# A Minibinder for a Low Molecular Weight Phosphotyrosine Protein Phosphatase

The starting design was a 93-residue minibinder of helices and strands that could not be placed on its target with any confidence. That target was a low molecular weight phosphotyrosine protein phosphatase from Burkholderiaceae.

Target sequence: MIRQLLVVCTANICRSPVIASVLAECLPGVAVSSAGVAAKAGLPADPVATAVLEARKGFDISGHRSRPLIRSMCEAADLILVMERGQREIIQERFKSAWGKTWTLDAGEDVFDPVGYPRHVYDEWLEHILKKADTWANRVAGINGDSAKA

Starting binder sequence: DEERFRVSEHFVSVTIDWDRDIEDDLEELAEALAKAAKDPDEMIINFRRDGGGYRLSIYIFFEPSEEGRRRALRLIRELARIVARFIRRLARR

Structure prediction before any mutation:
Amino acid sequence: MIRQLLVVCTANICRSPVIASVLAECLPGVAVSSAGVAAKAGLPADPVATAVLEARKGFDISGHRSRPLIRSMCEAADLILVMERGQREIIQERFKSAWGKTWTLDAGEDVFDPVGYPRHVYDEWLEHILKKADTWANRVAGINGDSAKA
Amino acid sequence: DEERFRVSEHFVSVTIDWDRDIEDDLEELAEALAKAAKDPDEMIINFRRDGGGYRLSIYIFFEPSEEGRRRALRLIRELARIVARFIRRLARR
């Protein structure tokens, strides 16, 4: 059963908080949170990411504050989703407890960081991650549905 | 040492329970499983403390087809054997 899902990117201001918000709405029985492998604490989400997410889905991440990934987050998570293969490598080197439960959101390619690009790049990026998040939400729901059958 | 297999439309899984902590050895186990799993699109390995023991679950996702399901079933059985051998080695230490 997957009860806690952790989404990780580099800075925890764009990719991971957006994806965590999407997955949380798809999986109301799962605690979904986010962190960054090189994040500073306390930064708000990227303003363009916040705006495009609200426009497309109506989700509000304005309360998000970035946080660095720490060992206890990896220990508590049942599944860790990263944006890039390099982030998976970093996590596995730092935390033994992340082995076997850390996977890329998109197996075919890294999810690029849209920060600093024009709005339309964020729009295209968001459509891509919504499809990948839906795939993962269906996988997690399938696992949990079988576990909930007493 | 009871292995419990689940088969669904989109994944197969195995759950293995035992009474030994392998947290310090998870990296070695994950590497062995990754080498054996040469061609799954994605695999989840979940390790959890469970009461007085430990639980490992492996999930292999596949495209819904008879061939995809057969490949996933063969792979999950191979991975279960790797886990069983790994646990037996640790028991000898």

Every structure and effect reported here rested on a computed prediction of the interface, not on measurement. Each candidate was built from the baseline, the best design up to that point, and judged against it.

## The binder's sheet and first helix

Once p.Met43Gln was introduced, the design was predicted to bind neither more tightly nor more weakly. The glutamine, in the binder's second strand, only grazed the target's Trp103, and the swap was set aside.

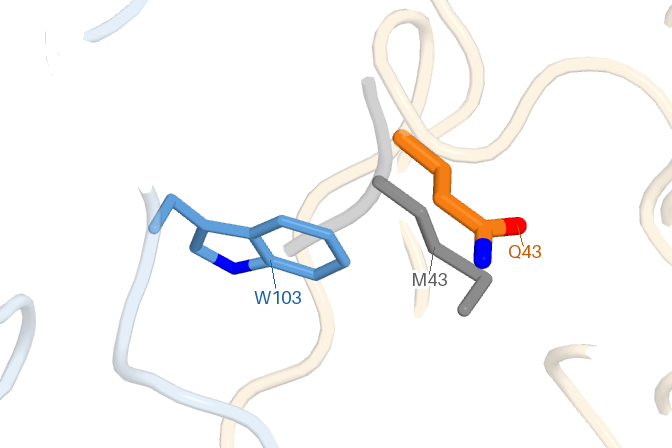
The p.Met43Gln swap beside target Trp103, with the old side chain in gray, the new one in orange and the target residue in blue. Only one of the repeated predictions is pictured each time, with dashes for its possible hydrogen bonds; some don't hold up in repeat predictions, and the text doesn't count them.

The next candidate carried p.Glu31Phe + p.Asn46His, and its predicted affinity worsened. It put aromatic rings in the first helix and second strand, but with no reliable placement before or after, neither could be singled out.

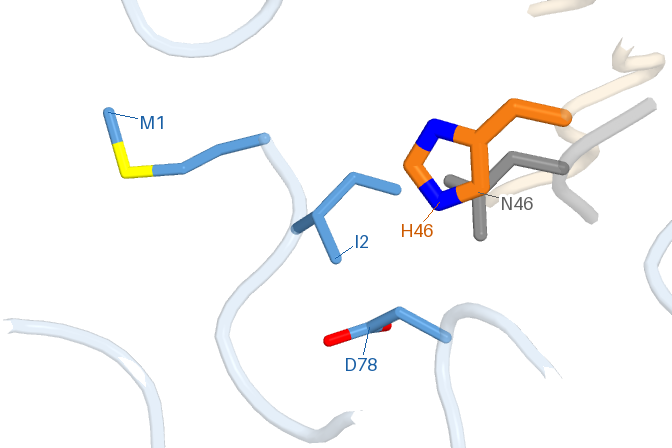
The p.Asn46His swap, with target Met1, Ile2 and Asp78.

When the binder took on p.Met43Ile + p.Phe61Trp, its modelled engagement with the target was impaired. A branched side chain entered the second strand and a larger ring entered the third. The complex remained too uncertain to explain the loss.

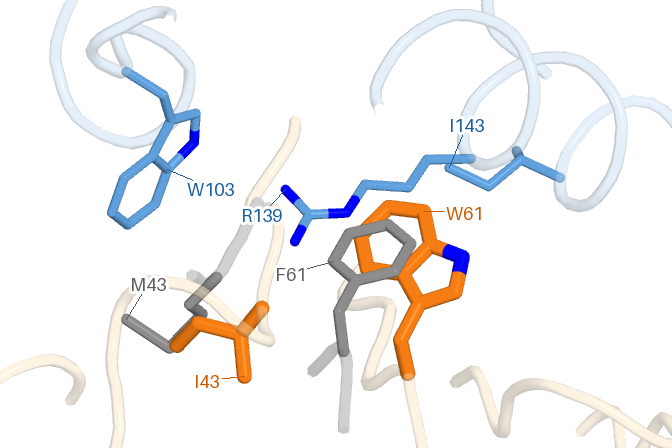
The p.Met43Ile + p.Phe61Trp swaps, with target Trp103, Arg139 and Ile143.

Once p.Glu31Asp was made, the computed interaction stayed about as it was in the baseline. Shortening this first-helix side chain preserved its negative charge and left the binder's position unsettled. The swap was not kept.

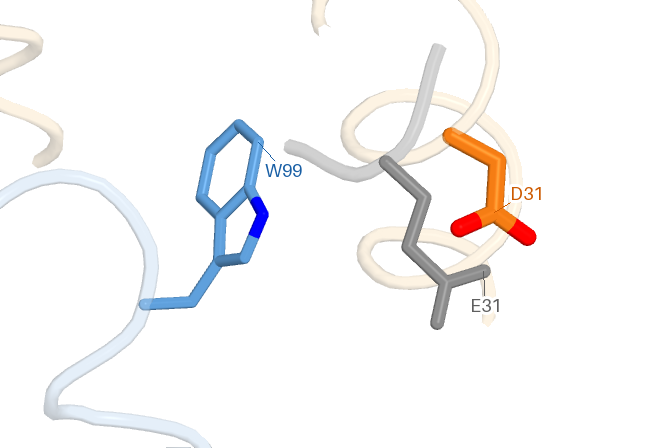
The p.Glu31Asp swap, with target Trp99.

For p.Arg6Ser + p.Ile44Asp, the result was that predicted binding deteriorated. A binder loop lost a positive charge, and the second strand traded a hydrophobic side chain for an acid. Burying a carboxylate is generally costly, but no dependable contacts showed whether that happened here.

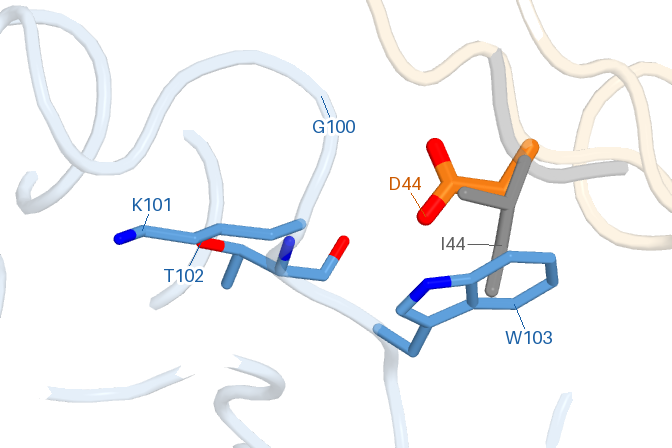
The p.Ile44Asp swap, with the old binder laid onto the new pose beside target Gly100, Lys101, Thr102 and Trp103.

When introduced into this binder, p.Met43Phe + p.Arg48Ser had little effect on predicted binding. In the second strand, the phenylalanine brushed the target's Gly100 and Trp103, while the serine found no lasting partner. The baseline did not change.

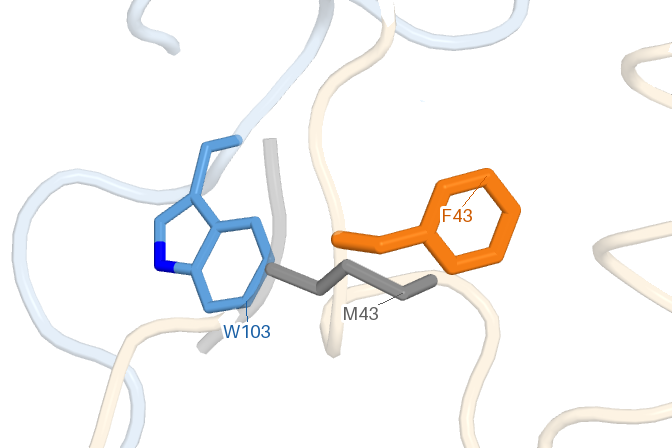
The p.Met43Phe swap, with target Trp103.

With p.Glu27Pro in place, the binder was expected to be neither tighter nor weaker. Proline lacks a backbone amide hydrogen and often disturbs helices, but any penalty in the first helix may have been hard to see while neither design docked convincingly. The swap was dropped.

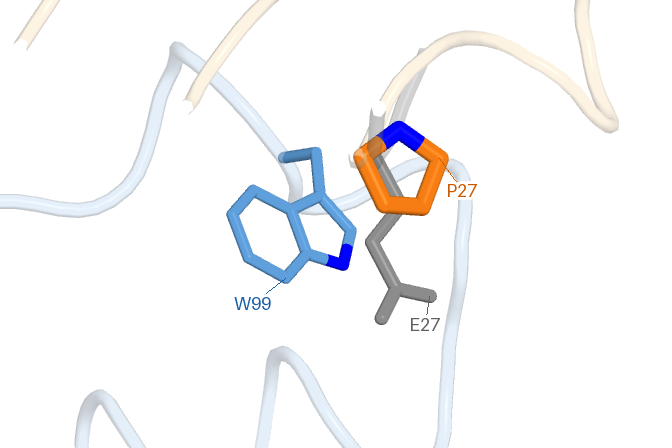
The p.Glu27Pro swap, with target Trp99.

Another candidate combined p.Asp24Glu + p.Arg48Ser, and its computed affinity fell. It lengthened an acid in the first helix and removed a positive charge from the second strand. Neither design offered trustworthy contacts to account for the decline.

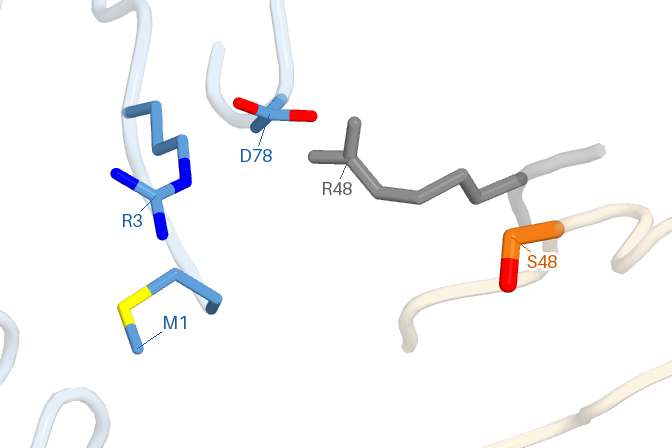
The p.Arg48Ser swap, with target Met1, Arg3 and Asp78.

When the binder took on p.Ala34Lys + p.Asn46Ser, its predicted engagement was enhanced. Where the starting design had no settled position, the binder's first helix now laid Lys34 against the target's Trp99. The binder's Ser46 lightly touched the target's Ala77, Asp78 and Lys101.

A lysine's long hydrocarbon stem can cover an indole ring that alanine would struggle to reach, and a small serine may have let the second strand approach the target's loops. Neither swap was tested alone, so the credit belonged to the pair. Both entered the baseline.

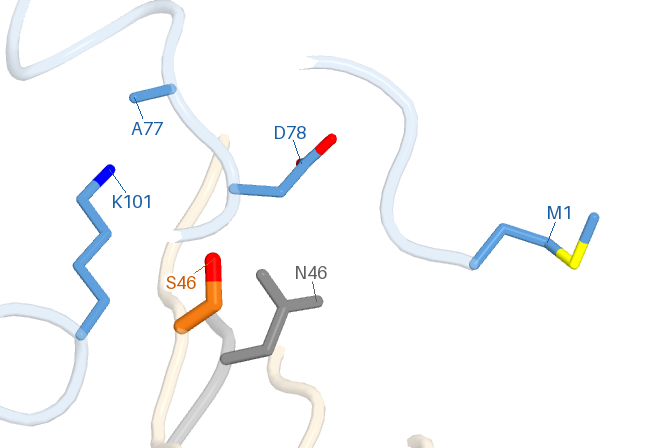
The p.Asn46Ser swap, with target Met1, Ala77, Asp78 and Lys101.

## Around the target's Leu79, Lys96 and Trp103

Once p.Ile44Leu was made, the modelled interaction was undermined. The binder's Ile44 had rested against the target's Leu79 and Trp136, whereas the leucine variant could not be placed reliably. The two side chains are similar in size and hydrophobicity, which suggested that isoleucine's shape, or its preference for strands, mattered.

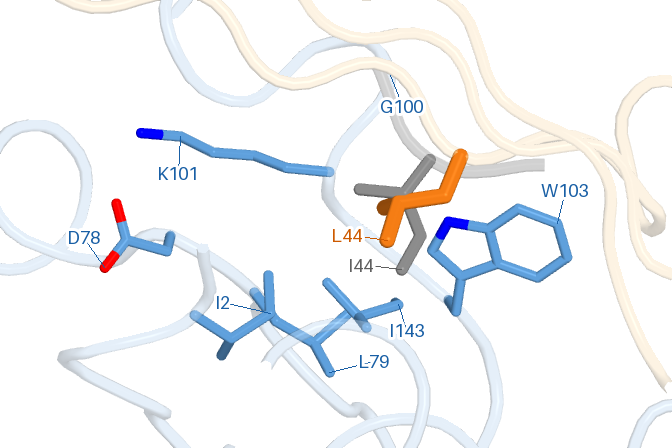
The p.Ile44Leu swap, with target residues including Ile2, Leu79, Lys101 and Trp103.

The verdict on p.Glu27Tyr was that predicted binding deteriorated. The binder's Glu27 had lain against the target's Lys96 and formed a salt bridge with it. Tyrosine could not supply that charge, a plausible reason why the docking became uncertain. Proline had been tolerated here earlier, but in a design with no established bridge to lose.

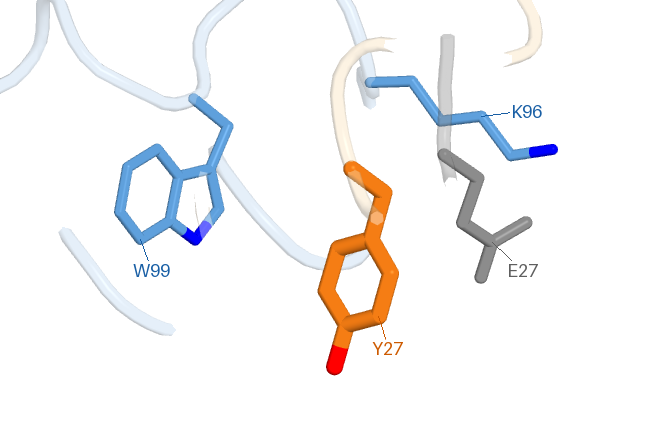
The p.Glu27Tyr swap, with target Lys96 and Trp99.

Introduced alone into this baseline, p.Met43Phe impaired predicted binding. The backbone of the binder's Met43 had hydrogen-bonded to the target's Trp103, and with phenylalanine the complex lost its definition. The bulky nonpolar ring, part of a neutral pair earlier, may have fitted poorly once the strand had a defined seat.

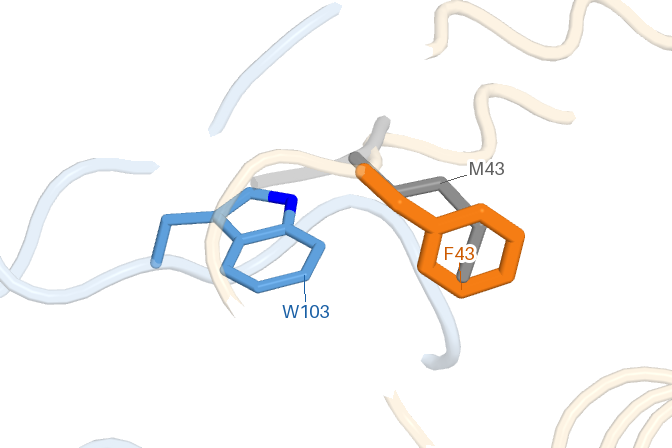
The p.Met43Phe swap, shown beside target Trp103.

## Near the ends of the target chain

Once p.Tyr59Leu was introduced, the design became a far weaker binder in the prediction. From the third strand, the binder's Tyr59 had hydrogen-bonded to the backbone of the target's Met1 and leaned on the target's Ile143, linking regions near both ends of that chain. Leucine offered neither a hydroxyl nor a ring, which probably explained why no convincing arrangement remained.

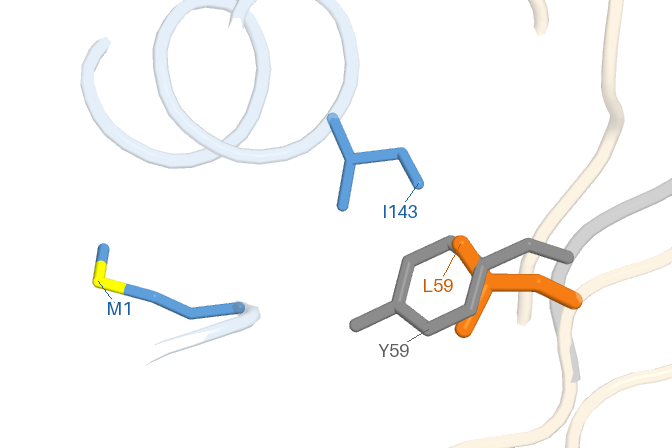
The p.Tyr59Leu swap, with target Met1 and Ile143.

The next candidate carried p.Phe11His, and its predicted affinity improved greatly. In the first strand, the binder's Phe11 had pressed against the target's Gly142 and Ile143, whereas histidine only skimmed them. Elsewhere, the binder's Phe47 gained packing against the target's Ser97, while the binder's Ala30 and Leu33 lost theirs against the target's Trp99.

Less local contact thus accompanied a better design. One reading was that the smaller, more polar ring let the whole binder settle at a more favorable angle. His11 was carried forward.

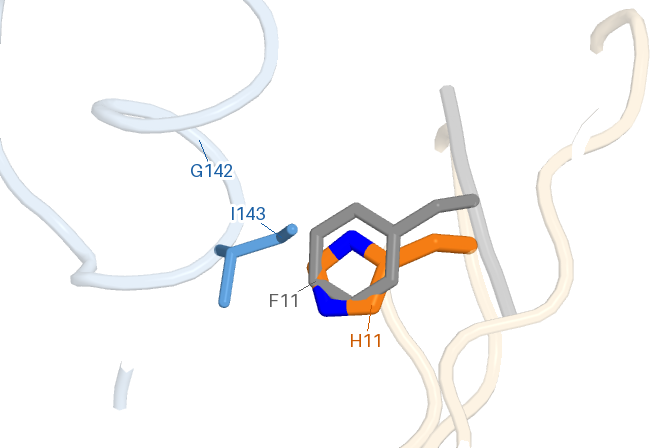
The p.Phe11His swap, with target Gly142 and Ile143.

## Around the target's Glu75, Trp99 and Ile143

When the binder took on p.Glu23Asp, its computed engagement was impaired. The binder's Glu23, in the first helix, had sat near the like charge of the target's Glu75, and aspartate made no consistent contact. The binder's Ser46 and Tyr59 gained packing against the target's Asp78 and Ile2, respectively. These seemingly helpful changes did not explain the outcome.

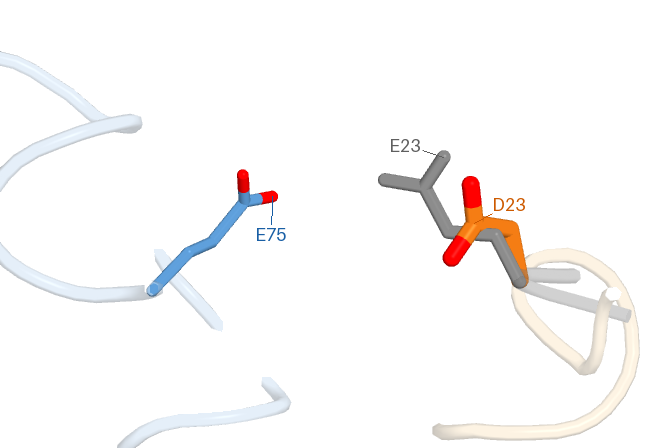
The p.Glu23Asp swap, with target Glu75.

Once p.Ala37Leu was made, the predicted interaction weakened. This binder loop position only grazed the target's Trp99 with either side chain, although the binder's Leu33 regained its packing on that ring. The extra hydrophobic bulk found no firm contact of its own, and the cause of the loss stayed unclear.

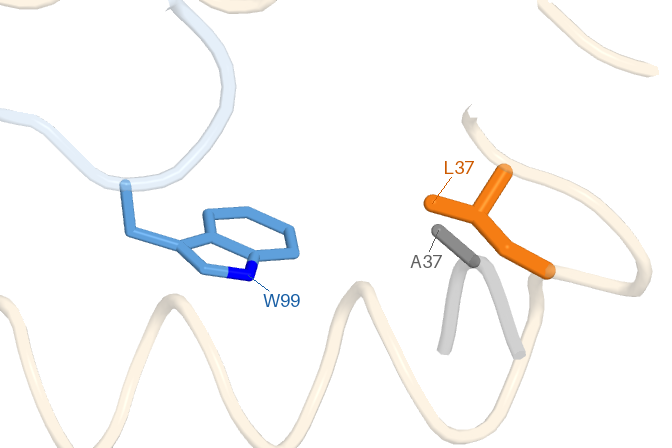
The p.Ala37Leu swap, with target Trp99.

For p.Met43His, the result was that predicted binding improved. The binder's His43 kept the backbone hydrogen bond to the target's Trp103 and added packing against both that residue and the target's Trp99.

A compact, polar ring seemed to suit these tryptophans, since flexible glutamine had brought no gain, and neither had the candidates with nonpolar isoleucine or phenylalanine. Those were built on earlier baselines, however, so the comparison was only suggestive. His43 joined the baseline.

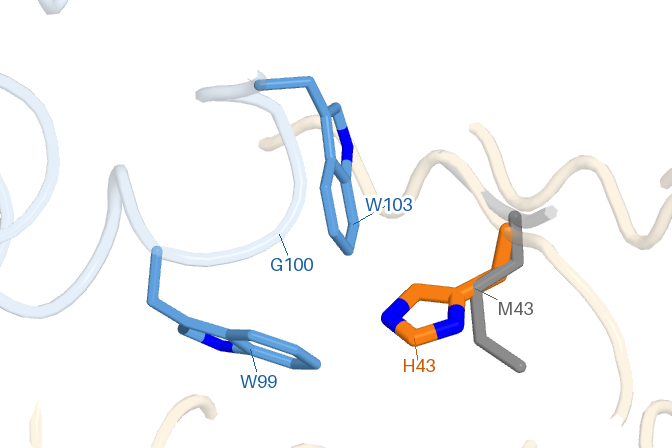
The p.Met43His swap, with target Trp99, Gly100 and Trp103.

When introduced into this binder, the reversal p.His11Phe severely impaired predicted binding. Phenylalanine again pressed on the target's Gly142 and Ile143. The binder's Arg6 gained a hydrogen bond to the backbone of target Ile143, and its Leu33 and Pro40 met the target's Trp99 and Arg88, respectively.

In exchange, the target's Trp99 lost its hydrogen bond with the backbone of binder Ala30 and its packing with binder His43, and the binder's Phe47 left the target's Ser97. This supported the inference that binder position 11 influenced the seating of the whole interface. Histidine was retained.

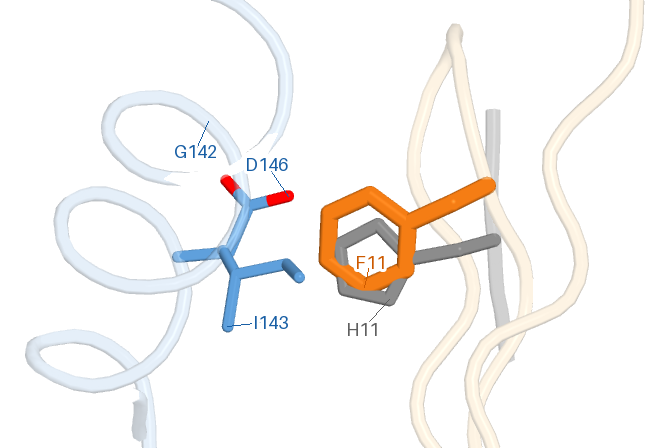
The p.His11Phe swap, with target Gly142, Ile143 and Asp146.

## The interface as a whole

The best design carried p.Phe11His + p.Ala34Lys + p.Met43His + p.Asn46Ser. It was predicted to bind far better than the starting design, and its interface was modelled with confidence.

Final binder sequence: DEERFRVSEHHVSVTIDWDRDIEDDLEELAEALKKAAKDPDEHIISFRRDGGGYRLSIYIFFEPSEEGRRRALRLIRELARIVARFIRRLARR

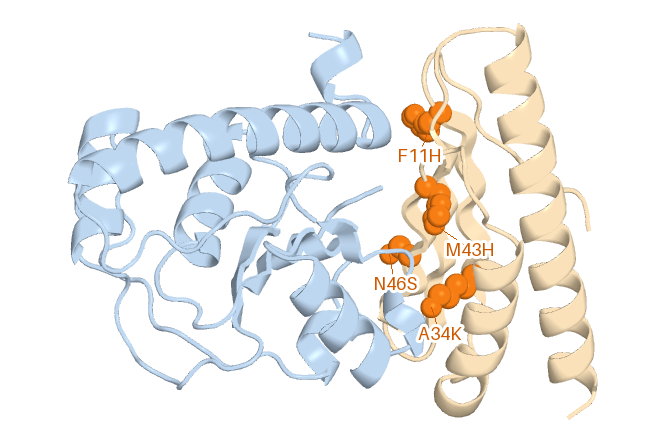
The whole final complex, with the target in pale blue, the binder in pale orange and the side chains that differ from the start as orange spheres.

The predictions favored an interface built along the binder's second strand. Binder Ile45 paired its backbone with that of target Gly100 and Lys101, and binder Arg49 did the same with target Glu75. The preferred binder side chains were a compact histidine at 43 against target Trp99 and Trp103, and a branched isoleucine at 44 against target Leu79 and Lys101. Binder Ser46 hydrogen-bonded to the backbone of target Asp78, and binder Phe47 covered target Ser97. Salt bridges flanked this stretch, joining binder Glu42, Arg48 and Arg49 to target Arg139, Asp78 and Glu75, respectively, though none was tested in isolation.

On one side, the binder's first helix set Leu26 and Ala30 against target Ser97, Glu27 against target Lys96, and Lys34, favored jointly with binder Ser46, against target Trp99. On the other, the predictions favored a tyrosine at binder position 59, reaching target Met1, Ile2 and Ile143, while binder Phe61 lay on target Arg139 and Ile143. At binder position 11 they strongly preferred the light touch of histidine.

The predictions weighed most heavily against phenylalanine at binder position 11 and leucine at 59. They also disfavored aspartate at 23, tyrosine at 27, leucine at 37 or 44, and phenylalanine at 43. Overall, they favored a closely fitted, hydrogen-bonded strand over added hydrophobic bulk.